The target is (3R)-hydroxymyristoyl-ACP dehydratase from Paenibacillus.

Target sequence: MHFPSIESLIPHRAPFLFVDRLIHLEKGKKAVGIKHISLSEPYLLEAGGKNVFPGTLVLEALAQVSAIAEGKEAADGSLPLLAGLNGFEFTRPVYAGDTLRLEAEIIRKRRGFAISTGTIWIGESMAAQGEILSKD

Starting minibinder: NEIKKIYKKLLEEGLEILKKPGKESGDEEKGEEMVEAIRNKDIDDFEEIVKGADPPVKNIYNIILIIAKQVYKEDDDDDDDFKFFKL

Computed backbone of the complex, before any changes:
């Protein structure tokens, strides 16, 4: 494993760190992370006899991988923030027990912001996709 | 309107997250107050809460704020394909 620790790349920490490890990193271009959704996740929602990981937090997980892809390390520990969403779709729920592959690819970068494509896979099924705006 | 339905569902999930007791603040009453502010469309008030929040809760509040802005902003802007200038 040749990737830096997640904690060295972004300031996020438990219980709000939603990337367990990286499997790909091209600074300024693309990052791919893995998140295992355990039953101990503090924000699972009970619905229909299942434990759902909210799509709201799926978006935060993608924002974290997008920040890793941007390669910005704020010297003061400031957080890159999700600033916008475009065309996001969710094609299946995320449940406890799922393993997410979180993909973020930078498609435009300007001073103070970046636009990325975010995609989430569970196995071979796409769970979500859309565009993310991030801002310092 | 399919995108708006998705964001409304995301907002409801976000509101449930705010109501969970024992999170960083542990203050269920404050969570309910934030939920009521969002449901009443007092988005500027919630935005000030987000600005004043410390990590780690700030990220969660910020996601909920972005979603709420997309759900509530639109009645005179049905043709807004990009939200980059409003967030």
């Amino acid at each position: 494993m040749h990737f830096p620790s997640i904690e060295s790349l972004i300031p996020h920490r438990a219980p709000f760190l939603f990337v367990d490890r990286l499997i790909h990193l091209e600074k300024g271009k693309k990052a791919v992370g893995i998140k295992h959704i355990s039953l101990s996740e503090p924000y699972l929602l009970e619905a229909g006899g299942k434990n759902v990981f909210p799509g709201t937090l799926v978006l935060e997980a993608l924002a974290q991988v997008s920040a890793i892809a941007e390669g910005k390390e704020a010297a003061d520990g400031s957080l890159p923030l999700l600033a916008g969403l475009n065309g996001f779709e969710f094609t299946r729920p995320v449940y406890a027990g799922d393993t997410l592959r979180l993909e973020a690819e930078i498609i435009r970068k300007r001073r103070g912001f970046a636009i990325s494509t975010g995609t989430i896979w569970i196995g071979e099924s796409m769970a979500a996709q859309g565009e993310i705006l991030s801002k310092d | 309107n399919e995108i708006k339905k998705i964001y409304k569902k995301l907002l409801e999930e976000g509101l449930e997250i705010l109501k969970k007791p024992g999170k960083e603040s542990g203050d269920e009453e404050k969570g309910e107050e934030m939920v009521e502010a969002i449901r009443n469309k007092d988005i500027d008030d919630f935005e000030e809460i987000v600005k004043g929040a410390d990590p780690p809760v700030k990220n969660i509040y910020n996601i909920i704020l972005i979603i709420a802005k997309q759900v509530y902003k639109e009645d005179d802007d049905d043709d807004d394909d990009f939200k980059f200038f409003k967030l």

All structures here were computed rather than measured, and every verdict on binding rests on a predicted score for the interface.

The first variant combined E13->V and N62->S. In the binder's helix 1, E13 had rested against target L45 and P54 and hydrogen-bonded to the backbone of G55 and T56, while N62, in helix 4, had bonded to the backbone of target L82. The variant ranked far lower, and the starting design was kept. No reliable pose emerged. Valine's side chain cannot form hydrogen bonds and serine has less reach than asparagine, so either polar anchor may have failed.

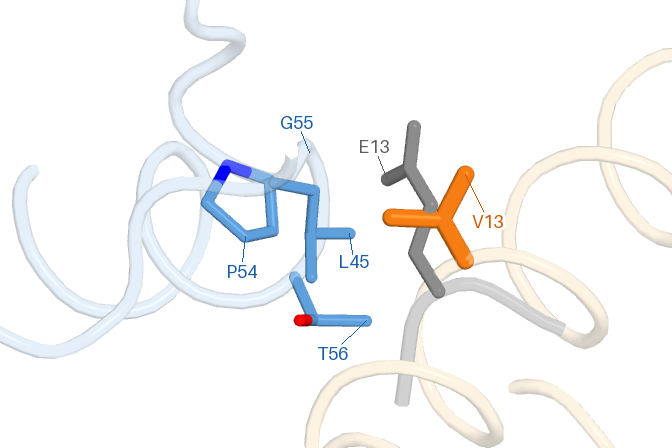
E13->V beside target L45, P54, G55 and T56, with the old side chain gray, the new one orange and target residues blue. In every panel, a dashed line is a polar contact in that particular model; some don't hold up in repeat predictions, and the text doesn't count them.

Next came E13->A, I17->V and I64->L. E13 had made the backbone bonds just described, I17 had nestled among target Y43, P54, T56 and L57, and I64 had only grazed target T56. The modelled interaction became much weaker, and all three were discarded. The binder could not be placed with confidence. Losing the glutamate was common to both variants so far, which made it a suspect, although shortening I17 could also have loosened helix 1.

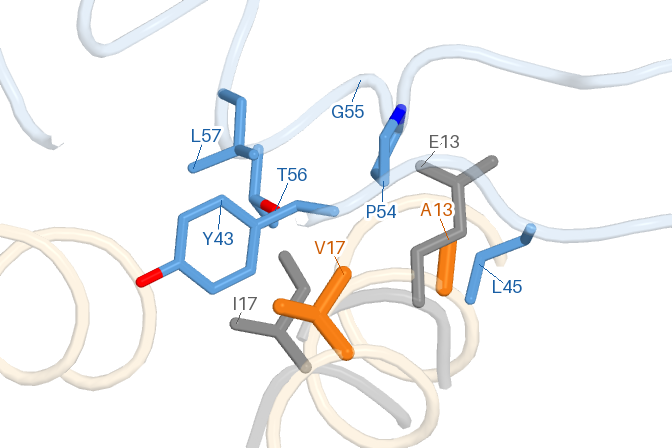
I17->V and E13->A with target Y43, L45, P54, G55, T56 and L57.

I63->Y and I64->S changed neighbours in helix 4. Binder I63 had lain against target E60 and L82, whereas I64 had scarcely met the target. By the score, this variant was far inferior to the starting design. Its pose was too uncertain to read. Tyrosine may have been too bulky for the space beside target L82, or serine may have deprived the binder's fold of a hydrophobic side chain.

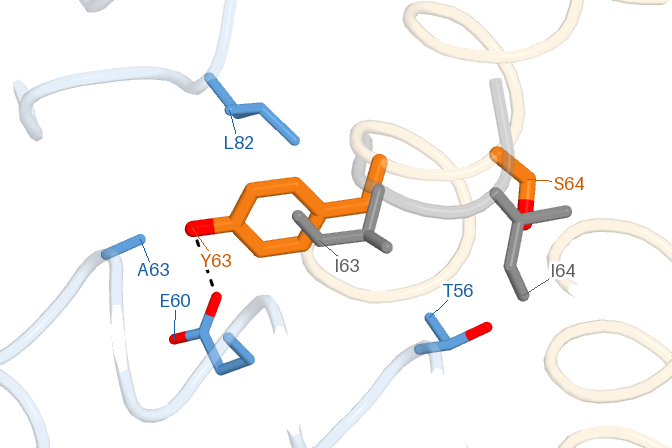
I63->Y and I64->S near target T56, E60, A63 and L82.

Another variant paired I6->M with I66->V. Binder I6 had leaned on target F90, and I66 had covered the target strand from L82 to L85. The ranking hardly moved, so the starting design stayed. M6 touched target E89 as well as F90, and V66 kept the isoleucine's partners. Both sites appeared to tolerate a different hydrophobic side chain.

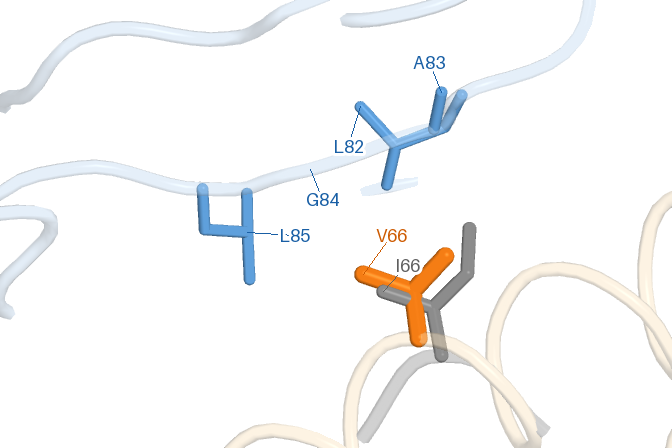
I66->V against target L82, A83, G84 and L85.

G14->P and P56->A altered two marginal contacts: binder G14 had brushed target T56, and binder P56 had brushed target F16. This variant ranked lower and was dropped. P14 reached target L45, but the pose shifted, and the hydrogen bonds from binder L10 to target T56 and from binder N59 to target H12 disappeared. Proline lacks the backbone NH that a helix needs, so distortion of helix 1 was a plausible cause.

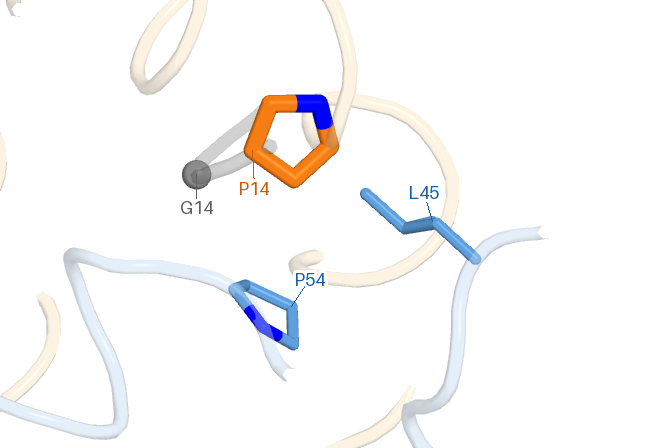
G14->P near target L45 and P54, with the old binder laid onto the new pose.

I63->K and F84->D introduced charges. I63 had sat against target E60 and L82, and binder F84, in helix 5, had made only a glancing contact with target N86. The modelled interaction weakened sharply, and neither substitution was retained. There was no trustworthy pose. Lysine might seem a natural partner for target E60, but burying its charge beside a leucine could cost more than a salt bridge returns. The aspartate may also have contributed.

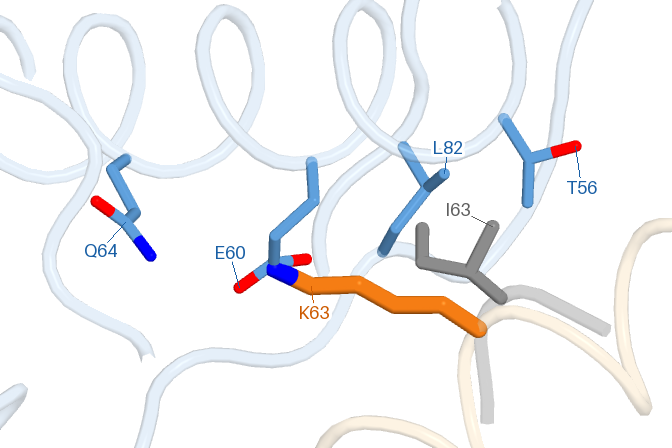
I63->K near target T56, E60, Q64 and L82, with the variant laid onto the earlier design's pose.

The following variant carried K4->L and N59->S. Binder K4 had no lasting contact with the target, while N59 had hydrogen-bonded to target H12. It ranked higher and became the best design so far. L4 stayed clear of the target, and S59 only skimmed target H12 and E60, so the asparagine's bond was evidently dispensable. A smaller residue may have let helix 4 settle more comfortably, but the contacts did not show which substitution helped.

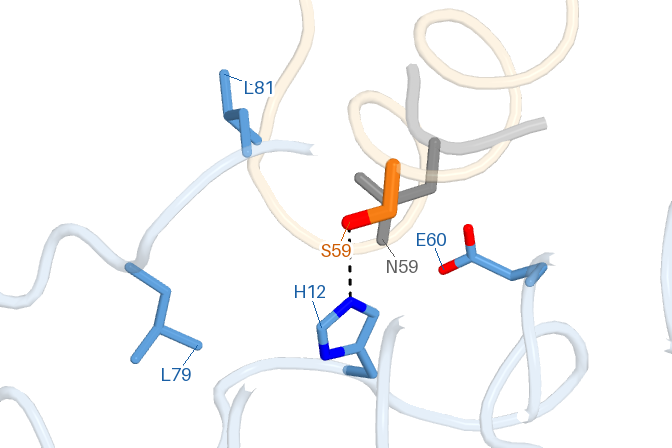
N59->S among target H12, E60, L79 and L81.

On that background, I63->L was tried alone. The isoleucine had been in contact with target L59, E60 and L82. The modelled interaction got stronger, and the leucine was carried forward. L63 kept those partners and added target T56, while binder I17 gained contact with target F16. Leucine has the same volume as isoleucine but branches farther from the backbone, which probably fitted this mostly nonpolar spot better. It also sits more readily in a helix.

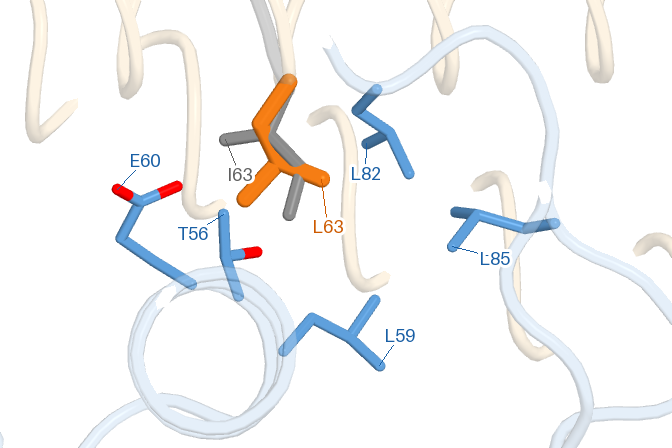
I63->L with target T56, L59, E60, L82 and L85.

I6->M and I66->V then returned, joined by S25->A. Binder I6 had touched target F90, I66 had lain along target L82 to L85, and S25 had made no steady contact. Superior by the score, this variant became the best design so far. M6 spanned target F88 and F90, V66 held the same strand, and A25 remained off the interface. Flexible methionine may have suited the two rings, and alanine may have steadied helix 1. Since the pair had been neutral earlier, the gain could have depended on A25 or on the changed background.

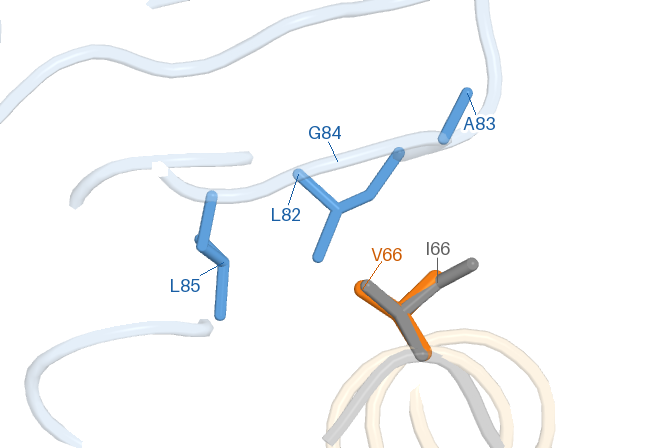
I66->V along target L82, A83, G84 and L85.

Y61->F removed a hydroxyl from a helix 4 residue that had no regular contact with the target. The variant ranked lower, so tyrosine stayed. F61 did not engage the target either, but binder P56 lost its contact with target R13. The effect was presumably indirect: the hydroxyl may have helped hold the binder's own structure in place.

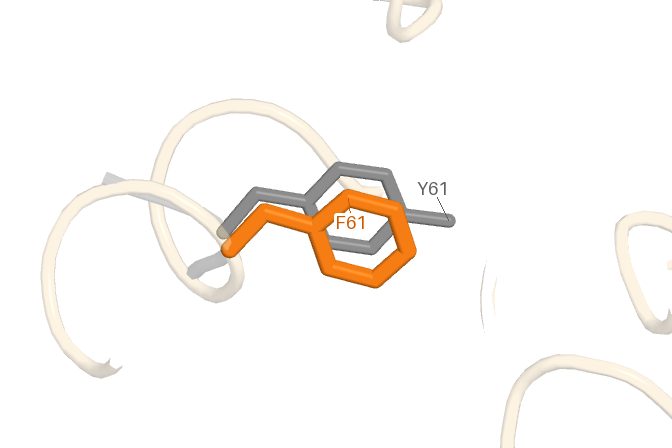
Y61->F, with no target residue close enough to be drawn.

Q70->K was tested with D81->Q. Binder Q70 had hydrogen-bonded to the backbone of target L85, and D81 had no persistent partner on the target. The result was level with the best design so far, and the pair was not adopted. K70 kept the bond and also lay against target L85, Q81 reached target L133, and binder F82 met target G84, L85 and I115. V66, however, lost target G84. The added contacts brought no clear net benefit.

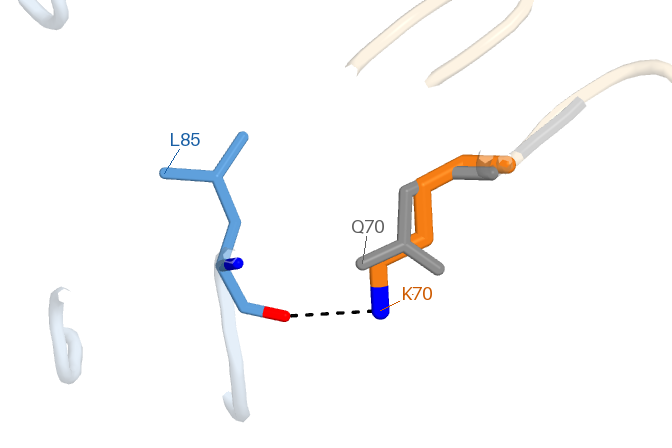
Q70->K beside target L85.

I60->V and L63->A both shortened side chains in helix 4. Binder I60 had pressed on target F16 and E60, and L63 on target T56, L59, E60 and L82. The modelled interaction got weaker, and both longer residues were kept. V60 touched target F16 and L57, but A63 barely reached target E60 and L82, and binder E13 lost its bonds to target T56. Alanine probably left the leucine's space underfilled, though the valine's share could not be separated.

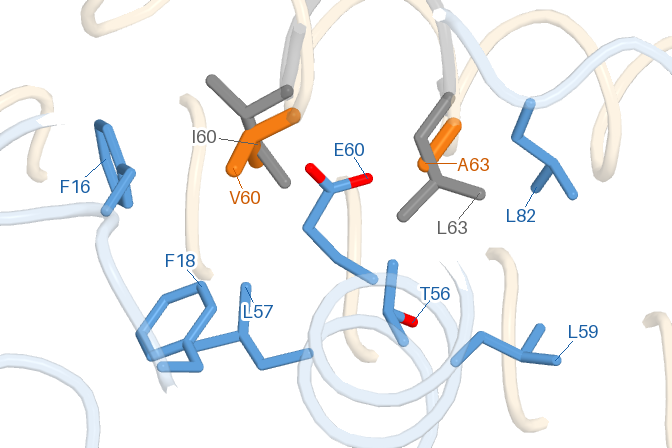
I60->V and L63->A facing target F16, T56, L57, L59, E60 and L82.

N62->D and L63->R placed opposite charges side by side. N62 had bonded to the backbone of target L82, and L63 had filled the adjacent space. This variant ranked far below the best design so far and was set aside. The prediction gave no dependable pose. Aspartate cannot donate a hydrogen bond as asparagine does, and arginine, like lysine before it, would bring charge into largely nonpolar surroundings. Either could explain the drop.

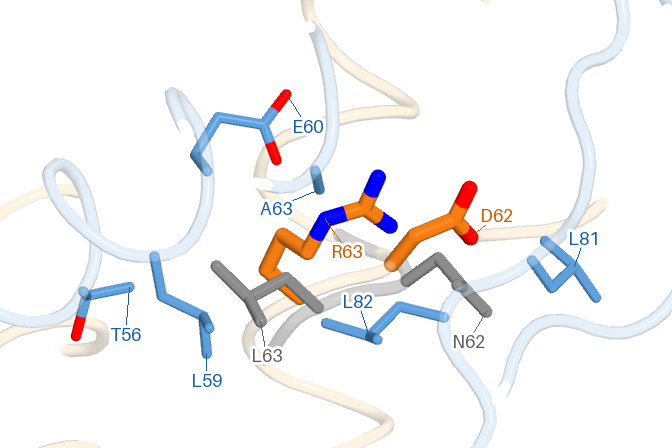
L63->R and N62->D near target T56, L59, E60, L81 and L82.

Next were I67->V and F85->Y. Binder I67 had lightly touched target T56, L59 and L85, while F85 had spread across target G84, L85, N86, I115, E131 and L133. By the score there was little difference, and the best design so far stood. Neither new residue held a steady contact with the target. That so much packing could vanish at no clear cost suggested that F85 was not an essential anchor.

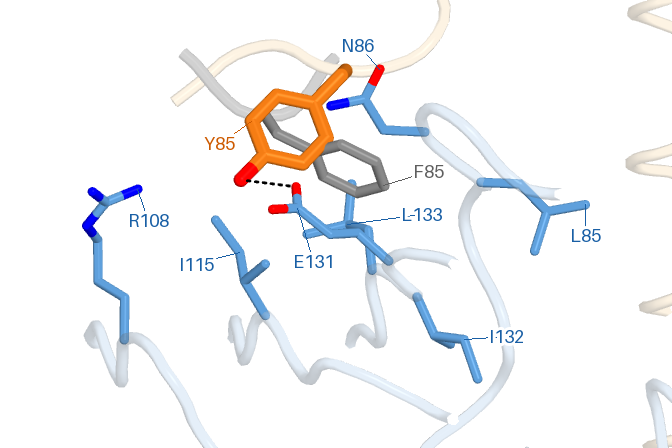
F85->Y near target L85, N86, R108, I115, E131 and L133.

Q70->K came back, this time with P21->A. Q70 had bonded to the backbone of target L85, and binder P21, in helix 1, had no consistent target contact. The variant ranked higher, and both substitutions were kept. A21 now touched target F16, K70 preserved the backbone bond, and binder F82 again gained target G84, L85 and I115. Because K70 had brought no gain alongside Q81, the alanine was the likelier source, perhaps through its new contact or a more regular helix. Neither was tested alone.

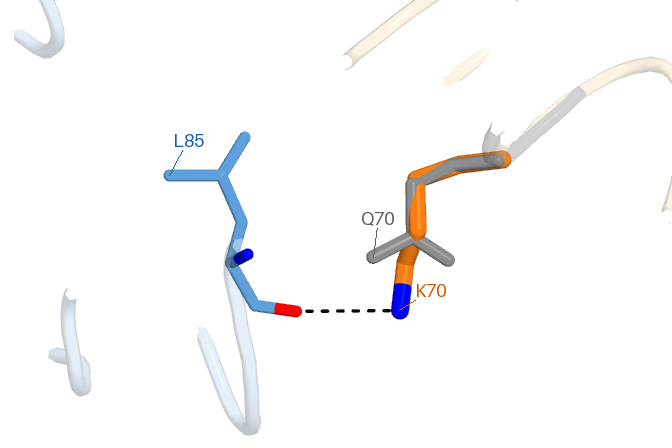
Q70->K next to target L85.

E13->K, L63->I and D81->G were made together. Binder E13 had touched target L45 and P54 and bonded to G55 and T56, L63 had contacted target T56, L59, E60 and L82, and D81 had grazed target L133. The modelled interaction became far weaker, and none was carried forward. K13 retained only target P54, I63 lost target T56, G81 made no steady contact, and binder I17 came away from target F16 and Y43. Lysine cannot accept hydrogen bonds from backbone NH groups as glutamate can, which probably compounded the return to the less favored isoleucine.

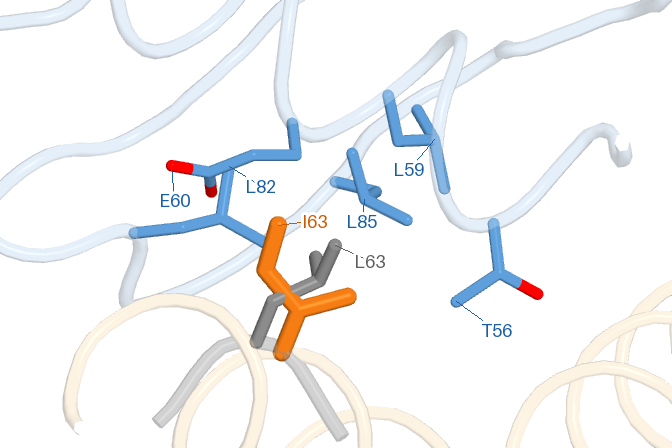
L63->I with target T56, L59, E60, L82 and L85.

Y7->W was paired with D77->G. Binder Y7 had just reached target L85, N86 and F88, and D77 had no stable contact. The ranking was essentially unchanged, so the best design so far remained. W7 settled against target L59, L85 and F88, while G77 stayed off the interface. The larger ring seemed to fit, but any benefit was small or was offset by glycine loosening helix 5.

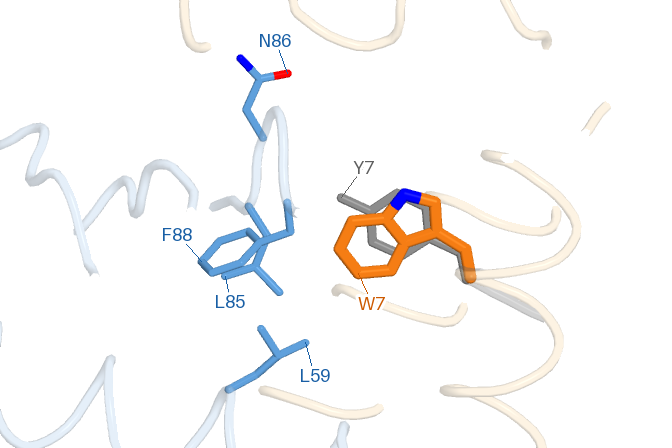
Y7->W beside target L59, L85, N86 and F88.

G52->T and V57->M followed. Binder G52, in helix 3, had no steady target contact, and V57 had rested on target F16. The variant was about equal by the score and was not taken up. T52 remained away from the target, and M57 touched the same phenylalanine, so the extra length apparently found nothing further to grip.

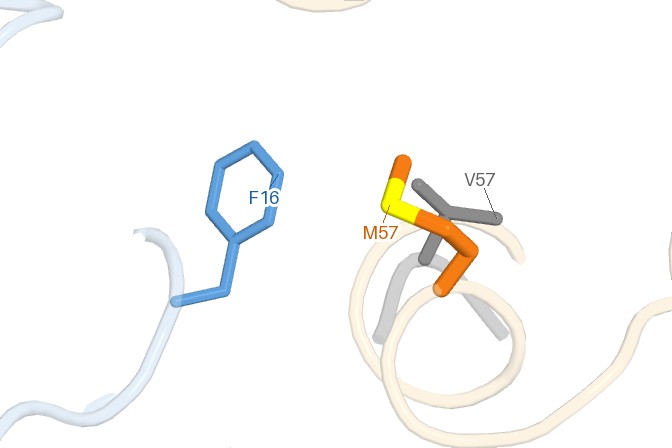
V57->M against target F16.

The best design overall was the one that added P21->A and Q70->K to the earlier K4->L, N59->S, I63->L, I6->M, S25->A and I66->V. It ranked far higher than the starting design, and its interface was predicted with confidence.

Final minibinder: NEILKMYKKLLEEGLEILKKAGKEAGDEEKGEEMVEAIRNKDIDDFEEIVKGADPPVKSIYNLILVIAKKVYKEDDDDDDDFKFFKL

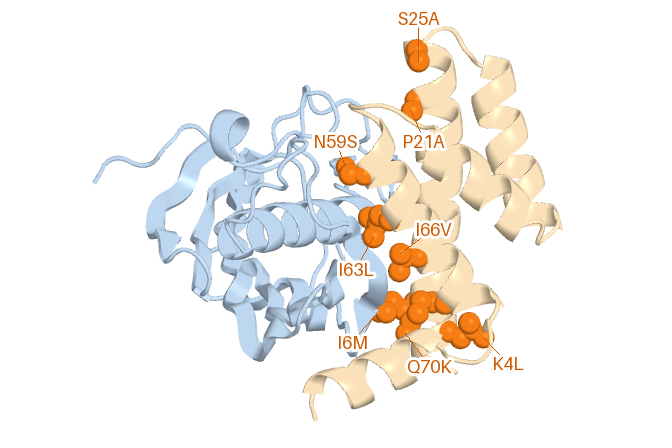
The whole final complex, with the target pale blue, the binder pale orange and side chains that differ from the start as orange spheres.

The predictions favor a binder whose helices 1 and 4 combine fitted hydrophobic side chains with hydrogen bonds to the target's backbone. In helix 1, that means M6 and L10 against target F90, glutamate at 13 for target G55 and T56, I17 against target F16, Y43 and L57, and alanine at 21. In helix 4, leucine at 63 has the clearest support, filling the space between target T56, L59, E60 and L82. Around it, the favored binder residues are a small serine at 59, I60 on target F16, N62 bonding to target L82, V66 along the strand from target L82 to L85, and lysine at 70 bonding to target L85. The binder's tail, from F82 to L87, adds contacts around target R108, R110, I115 and E131, though F85 appeared replaceable.

The predictions argue against removing the hydroxyl of binder Y61. They also disfavor replacing E13 or N62, putting a charged, aromatic or very small residue at 63, and placing proline at 14, although each of those was seen only alongside other substitutions.